Substitutions in an antibody Fv against CopZ

The target is the copper chaperone CopZ from a Clostridiaceae bacterium: MSGQNIAFNVEGMSCEHCVNAIKAALTKLNGVYDVIVDLNSKRVAVEYDEERVSADILRETIEDAGYKVR

The starting Fv, with each chain numbered sequentially, is the initial reference: VH: QVQLVESGGGVVRPGRSLRLSCAASGFTFSDFAMNWVRQAPGKGLEWVAYIKKSGSIKYYRDSVKGRFTISRDDSKNTLYLQMNSLRTEDTAVYYCARFPLVVQTPRGVEVEGAVWGLGTTVTVSS VL: DIVMTQSPLSLSVTPGEPASISCRSSQSLLELSGNNDLDWYLQKPGHSPQLLIYLASKRASGVPDRFSGSGSGTEYTLKISRVEAEDVGVYYCMQTRIKRRTFGQGTKLEIK

All structures and binding effects here are predicted by computation, not measured in a laboratory.

Q: What would you predict for target engagement with serine in place of heavy-chain Lys52?

A: Probably no change. Lysine packs against target Glu50 and forms a salt bridge with it, while serine hardly reaches it. New contacts, from heavy-chain Ala33 to target Glu51 and heavy-chain Ile57 to target Gln4, may compensate. The reference keeps lysine.

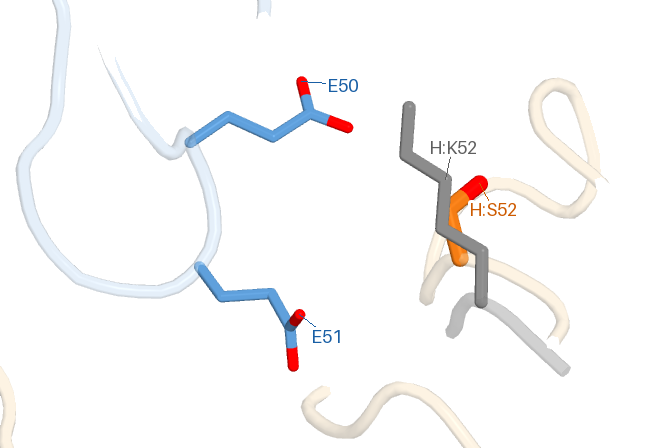
Serine (orange) in place of heavy-chain Lys52 (gray), with target Glu50 and Glu51 (blue). In every panel, a dashed line is a polar contact in that particular model; only those that persist from model to model count as bonds in the text.

Q: Where does a variant with tyrosine in place of heavy-chain Gln104 land relative to the reference?

A: Far below it, by prediction. This CDR-H3 glutamine rests against target Leu29, Asn30 and Val53 and hydrogen-bonds to the backbones of target Asn30 and Arg52. The variant cannot be placed reliably on the target, perhaps because the ring is too bulky for that site.

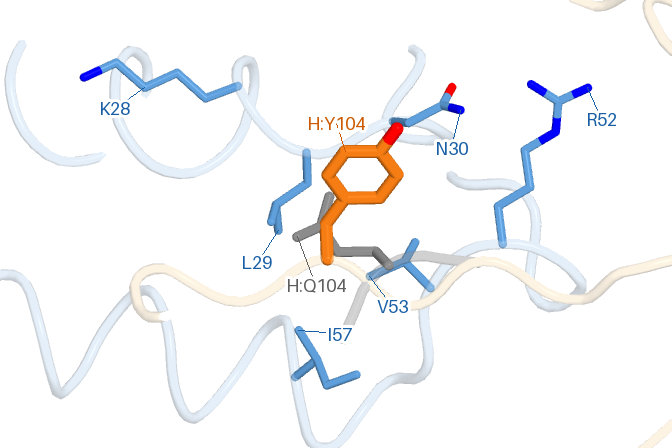
Tyrosine in place of heavy-chain Gln104, with target Leu29, Asn30, Arg52 and Val53.

Q: Is leucine in place of heavy-chain Val109 likely to strengthen binding?

A: Yes, that is the prediction. Valine in this CDR-H3 position only grazes target Asn30, whereas leucine packs against it, so one extra carbon seems to close a gap. This variant becomes the reference.

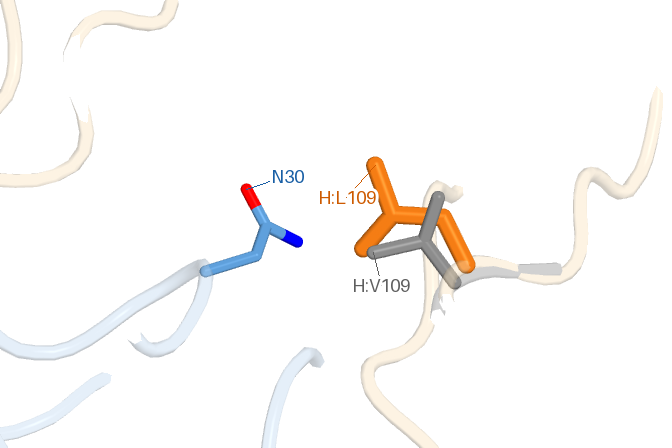
Leucine in place of heavy-chain Val109, with target Asn30.

Q: What do aspartate in place of heavy-chain Ser54 and leucine in place of heavy-chain Pro106 do to affinity?

A: They raise the predicted affinity. At 106, in CDR-H3, proline touches target Ile57, and leucine also reaches Glu60 on the same helix. Neither residue at 54, in CDR-H2, makes a lasting contact. Leucine offers the visible explanation, but the trial does not separate the substitutions. Both enter the reference.

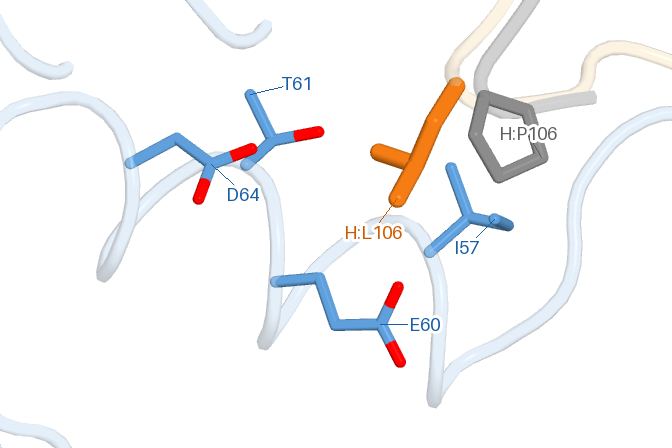
Leucine in place of heavy-chain Pro106, with target Ile57 and Glu60.

Q: How should engagement respond to tyrosine in place of heavy-chain Ala33 plus leucine in place of light-chain Lys99?

A: It is predicted to be much weaker. The CDR-L3 lysine forms salt bridges with target Asp49 and Glu51, and the CDR-H1 alanine just brushes that glutamate. No dependable bound structure emerges for the variant. Lost charge pairing, crowding by tyrosine, or both could be responsible.

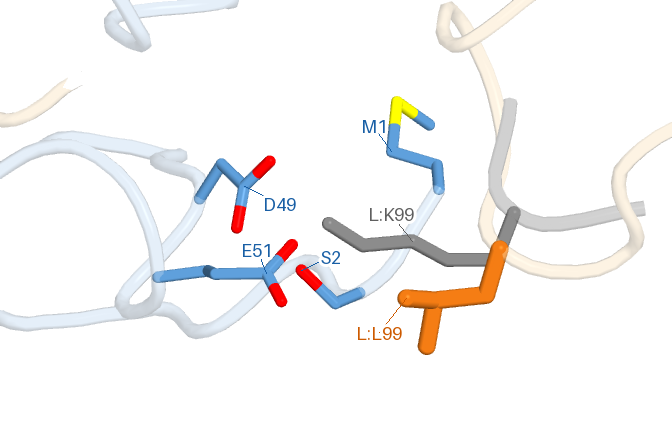
Leucine in place of light-chain Lys99, with target Asp49 and Glu51.

Q: Where do we land with valine in place of heavy-chain Leu106 and serine in place of light-chain Asp37?

A: On par with the reference in the model, so neither is kept. Valine holds target Ile57 but not Glu60, and serine gives up a CDR-L1 salt bridge to target Arg52. Light-chain contacts with target Gly31 and Lys28 also go. The contacts do not explain why these losses cost so little.

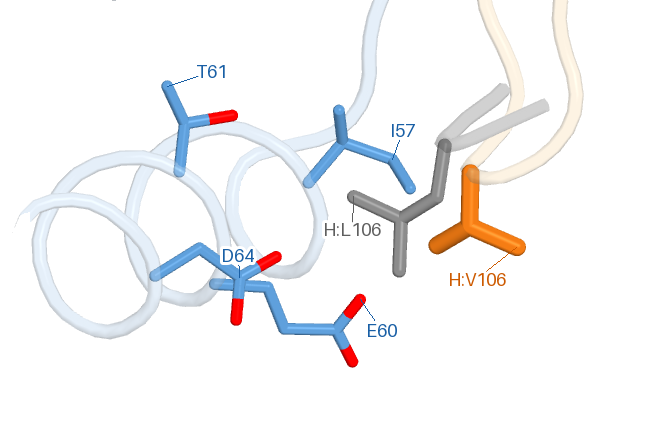
Valine in place of heavy-chain Leu106, with target Ile57 and Glu60.

Q: Is methionine in place of both heavy-chain Leu109 and light-chain Leu32 likely to strengthen binding?

A: No, it is expected to weaken it. Heavy-chain Met109 still meets target Asn30, while light-chain Met32 keeps target Thr27 but loses Tyr33. Heavy-chain Asp54 also comes near target Glu50, a like charge. Lost packing or repulsion may contribute, but neither substitution can be singled out.

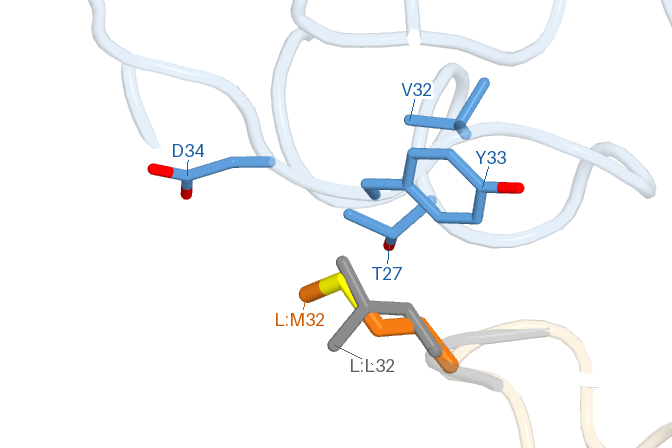
Methionine in place of light-chain Leu32, with target Thr27 and Tyr33.

Q: What does phenylalanine in place of heavy-chain Leu106 do to affinity?

A: It lowers the computed affinity. Both side chains lie against target Ile57 and Glu60, so the contacts give no clear reason. A large, flat ring may fit this helix surface less well than leucine.

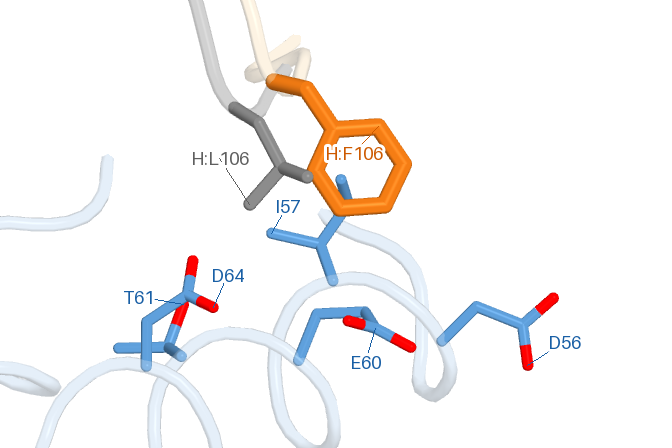
Phenylalanine in place of heavy-chain Leu106, with target Ile57, Glu60 and Thr61.

Q: What follows for engagement from glutamine in place of light-chain Glu31?

A: Much stronger engagement is predicted. Glutamine gives up a salt bridge to target Arg52, keeps a hydrogen bond to the target Gly31 backbone, adds one to target Asn30, and packs against target Asn30 and Tyr33. An amide can donate hydrogen bonds as well as accept them, which may suit this loop better than a carboxylate.

Nearby in CDR-L1, light-chain Leu32 gains a backbone hydrogen bond with target Val32 and contact with target Asp34, and light-chain Asp37 bonds to target Tyr33. Heavy-chain Tyr59 leaves target Ser2. This variant becomes the reference.

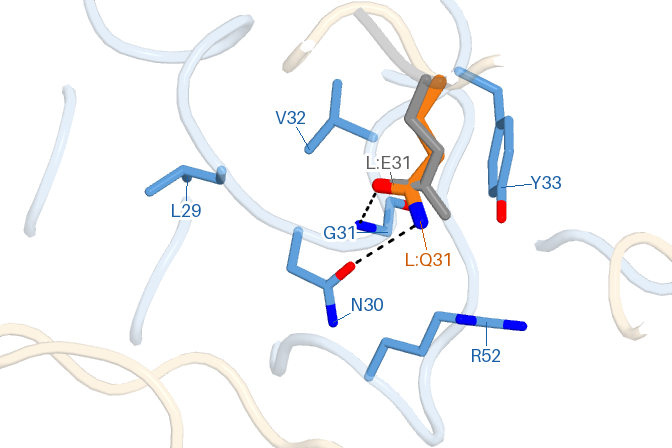
Glutamine in place of light-chain Glu31, with target Asn30, Gly31, Tyr33 and Arg52.

Q: Where does glutamine in place of light-chain Ile98 put the design?

A: Level with the reference, as modelled. The CDR-L3 isoleucine rests on target Ser2, while glutamine only skims target Met1 and Ser2. Packing at this end of the target seems to matter little. Isoleucine stays.

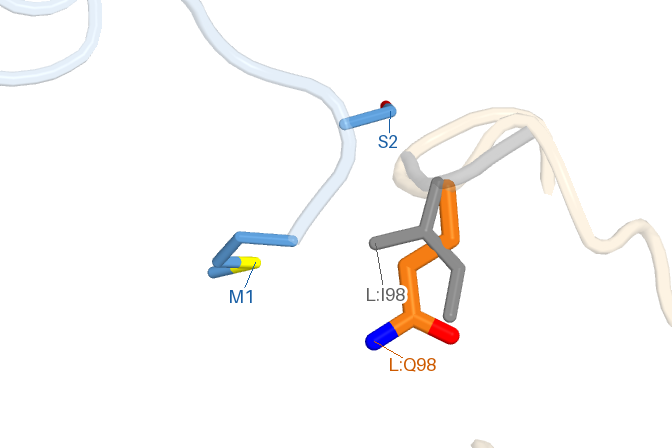
Glutamine in place of light-chain Ile98, with target Met1 and Ser2.

Q: Is leucine in place of light-chain Gln31 likely to tighten binding?

A: No, predicted binding weakens. Leucine still touches target Tyr33 but cannot make the amide's hydrogen bonds to target Asn30 and Gly31. Backbone bonds from heavy-chain Val102 to target Asn30 and from light-chain Leu32 to target Val32 also disappear. Similar size is apparently not enough here.

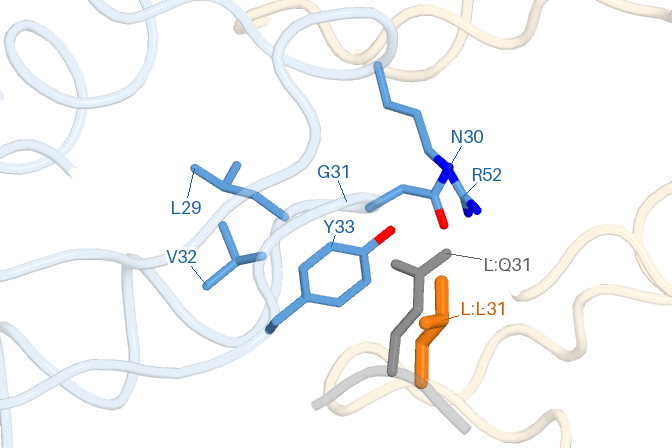
Leucine in place of light-chain Gln31, with target Asn30, Gly31 and Tyr33.

Q: What happens to affinity with tyrosine in place of heavy-chain Arg107 and glutamine in place of light-chain Ile98?

A: Predicted affinity holds steady, and neither is adopted. Position 107 has no consistent target contact with either side chain, and glutamine again loosens the contact with target Ser2. The backbone bond between light-chain Leu32 and target Val32 is lost without evident cost.

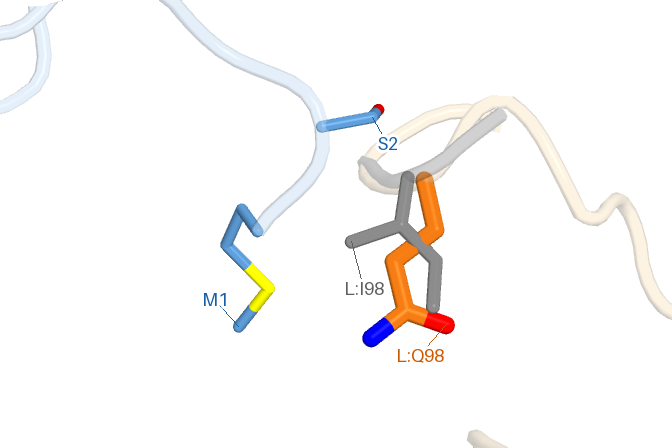
Glutamine in place of light-chain Ile98, with target Met1 and Ser2.

Q: What would you expect for engagement with isoleucine in place of heavy-chain Val103?

A: The model predicts no real change. Both residues sit at the fringe of target Glu51 and Arg52, so the added carbon finds no new packing. Light-chain Leu32 again loses its bond to target Val32. Valine stays.

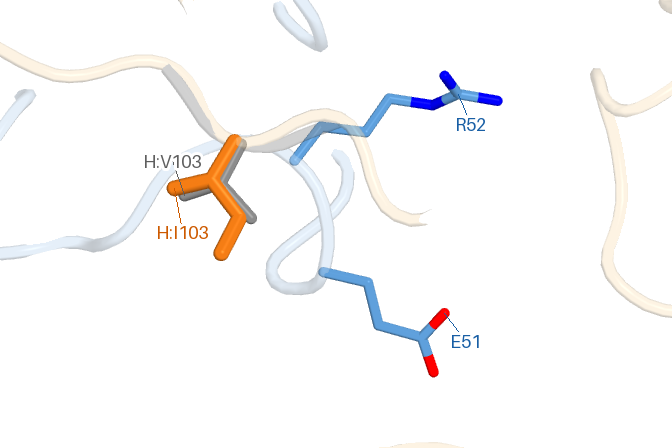
Isoleucine in place of heavy-chain Val103, with target Glu51 and Arg52.

Q: Where does serine in place of heavy-chain Val103 rank against the reference?

A: About equal in the prediction, and it is not kept. Serine makes the same glancing contact with target Glu51 and Arg52. Since a larger hydrophobic residue and a small polar one both serve, this side chain probably contributes little.

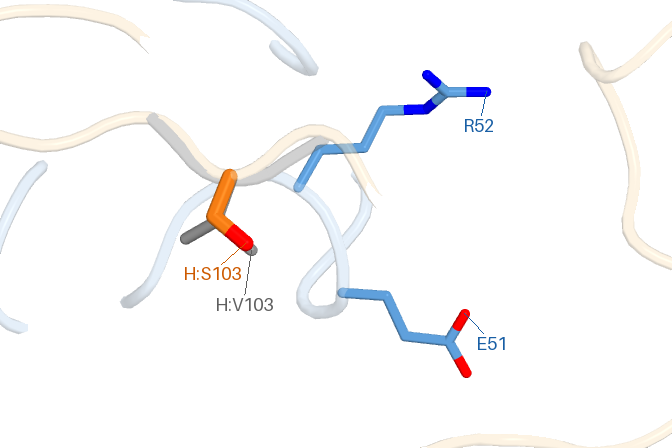
Serine in place of heavy-chain Val103, with target Glu51 and Arg52.

Q: Are isoleucine in place of heavy-chain Leu106 and proline in place of light-chain Asn35 likely to strengthen binding?

A: No, modelled binding is weaker. Isoleucine retains target Ile57 but misses Glu60. Proline loses asparagine's hydrogen bond to target Asn30, and light-chain Gln31 stops packing there too. Proline may reshape CDR-L1, though either substitution could carry the cost.

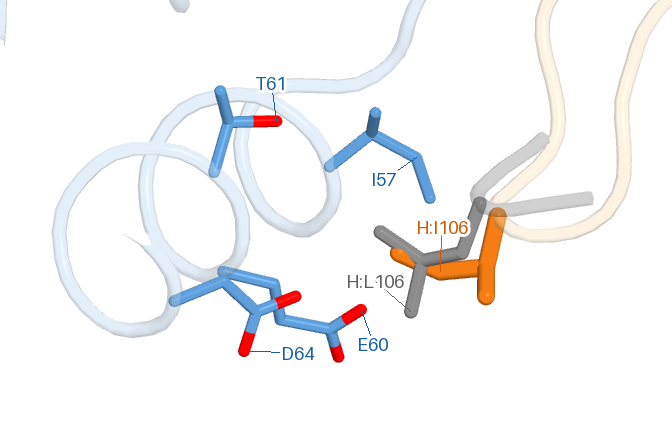
Isoleucine in place of heavy-chain Leu106, with target Ile57 and Glu60.

Q: What do isoleucine in place of heavy-chain Leu101 and glutamate in place of light-chain Ser33 do to affinity?

A: Nothing meaningful, as computed. Isoleucine largely withdraws from target Glu51. Glutamate trades serine's backbone bond with target Thr27 and contact with Lys28 for packing and another hydrogen bond at Thr27. Light-chain Asn35 shifts its bond from target Asn30 to the Lys28 backbone. Gains and losses may cancel, and the reference stands.

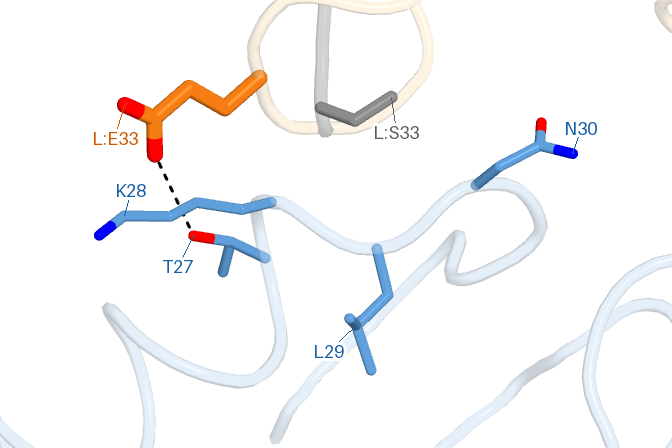
Glutamate in place of light-chain Ser33, with target Thr27 and Lys28.

Q: What would you predict for engagement with aspartate in place of both heavy-chain Leu106 and light-chain Ser33?

A: Far weaker engagement is expected. Heavy-chain Asp106 loses leucine's packing and sets a negative charge beside target Glu60. Light-chain Asp33 keeps serine's contacts and adds target Leu29, but light-chain Gln31 no longer packs against target Asn30 and Tyr33. Repulsion at the helix is a plausible cause, though this trial does not isolate it.

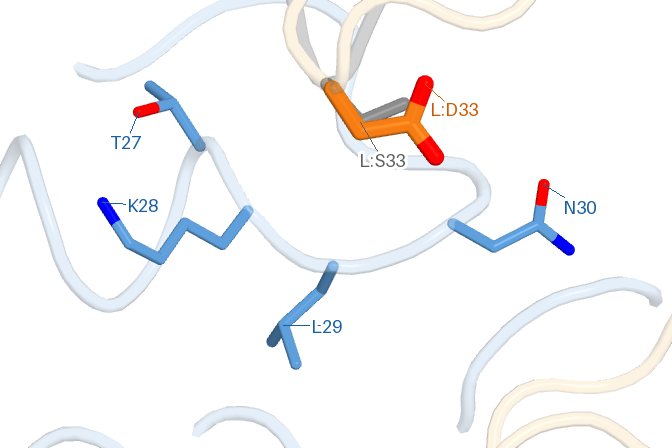
Aspartate in place of light-chain Ser33, with target Thr27, Lys28 and Leu29.

Q: Where does the variant with asparagine in place of light-chain Leu32 land?

A: Below the reference, by prediction. Leucine covers target Thr27, Tyr33 and Asp34 and bonds to the Val32 backbone, whereas asparagine makes only a hydrogen bond to the target Tyr33 backbone. Light-chain Gln31, Asn35 and Asp37 lose contacts too, suggesting that leucine's shape and hydrophobicity help seat the loop.

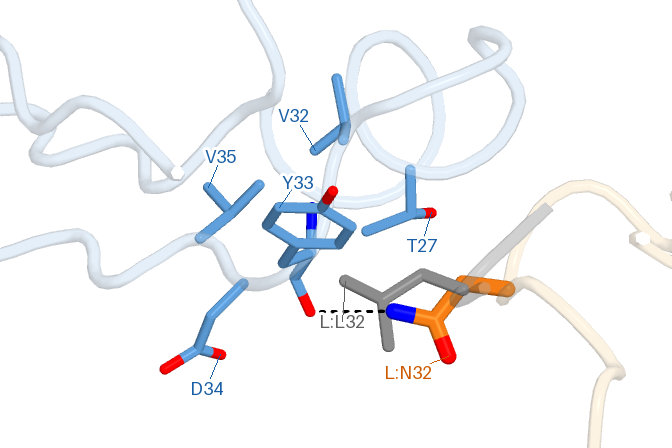
Asparagine in place of light-chain Leu32, with target Thr27, Val32, Tyr33 and Asp34.

The best design of the series carries heavy-chain Asp54, Leu106 and Leu109 with light-chain Gln31, and is predicted to bind far better than the start. Its sequence is: VH: QVQLVESGGGVVRPGRSLRLSCAASGFTFSDFAMNWVRQAPGKGLEWVAYIKKDGSIKYYRDSVKGRFTISRDDSKNTLYLQMNSLRTEDTAVYYCARFPLVVQTLRGLEVEGAVWGLGTTVTVSS VL: DIVMTQSPLSLSVTPGEPASISCRSSQSLLQLSGNNDLDWYLQKPGHSPQLLIYLASKRASGVPDRFSGSGSGTEYTLKISRVEAEDVGVYYCMQTRIKRRTFGQGTKLEIK

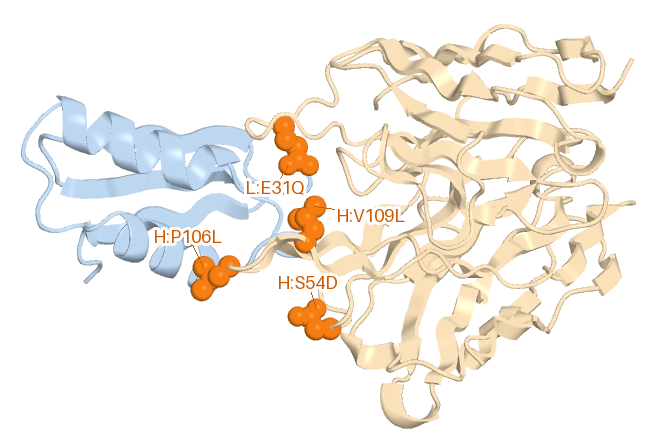
The final complex, with the target pale blue, the binder pale orange and the side chains that differ from the start as orange spheres.

The predictions favor a binder that grips the target loop around Asn30 with both chains. On the light chain, that means a neutral amide at 31, leucine at 32 against target Thr27 and Tyr33, and probably asparagine at 35. On the heavy chain, it means glutamine at 104 and leucine at 109. They also favor a medium-sized aliphatic residue at heavy-chain 106 against target Ile57, and appear to favor lysine at light-chain 99 facing target Asp49 and Glu51. Heavy-chain 52 and 103 and light-chain 98 tolerate the substitutions tried.

The predictions argue against aromatic rings at heavy-chain 104 and 106, leucine at light-chain 31 and asparagine at light-chain 32. Less certainly, because the evidence comes from paired substitutions, they disfavor an acid beside target Glu60 and proline at light-chain 35. A salt bridge is not always worth keeping: at light-chain 31, they prefer close packing and well-matched hydrogen bonds.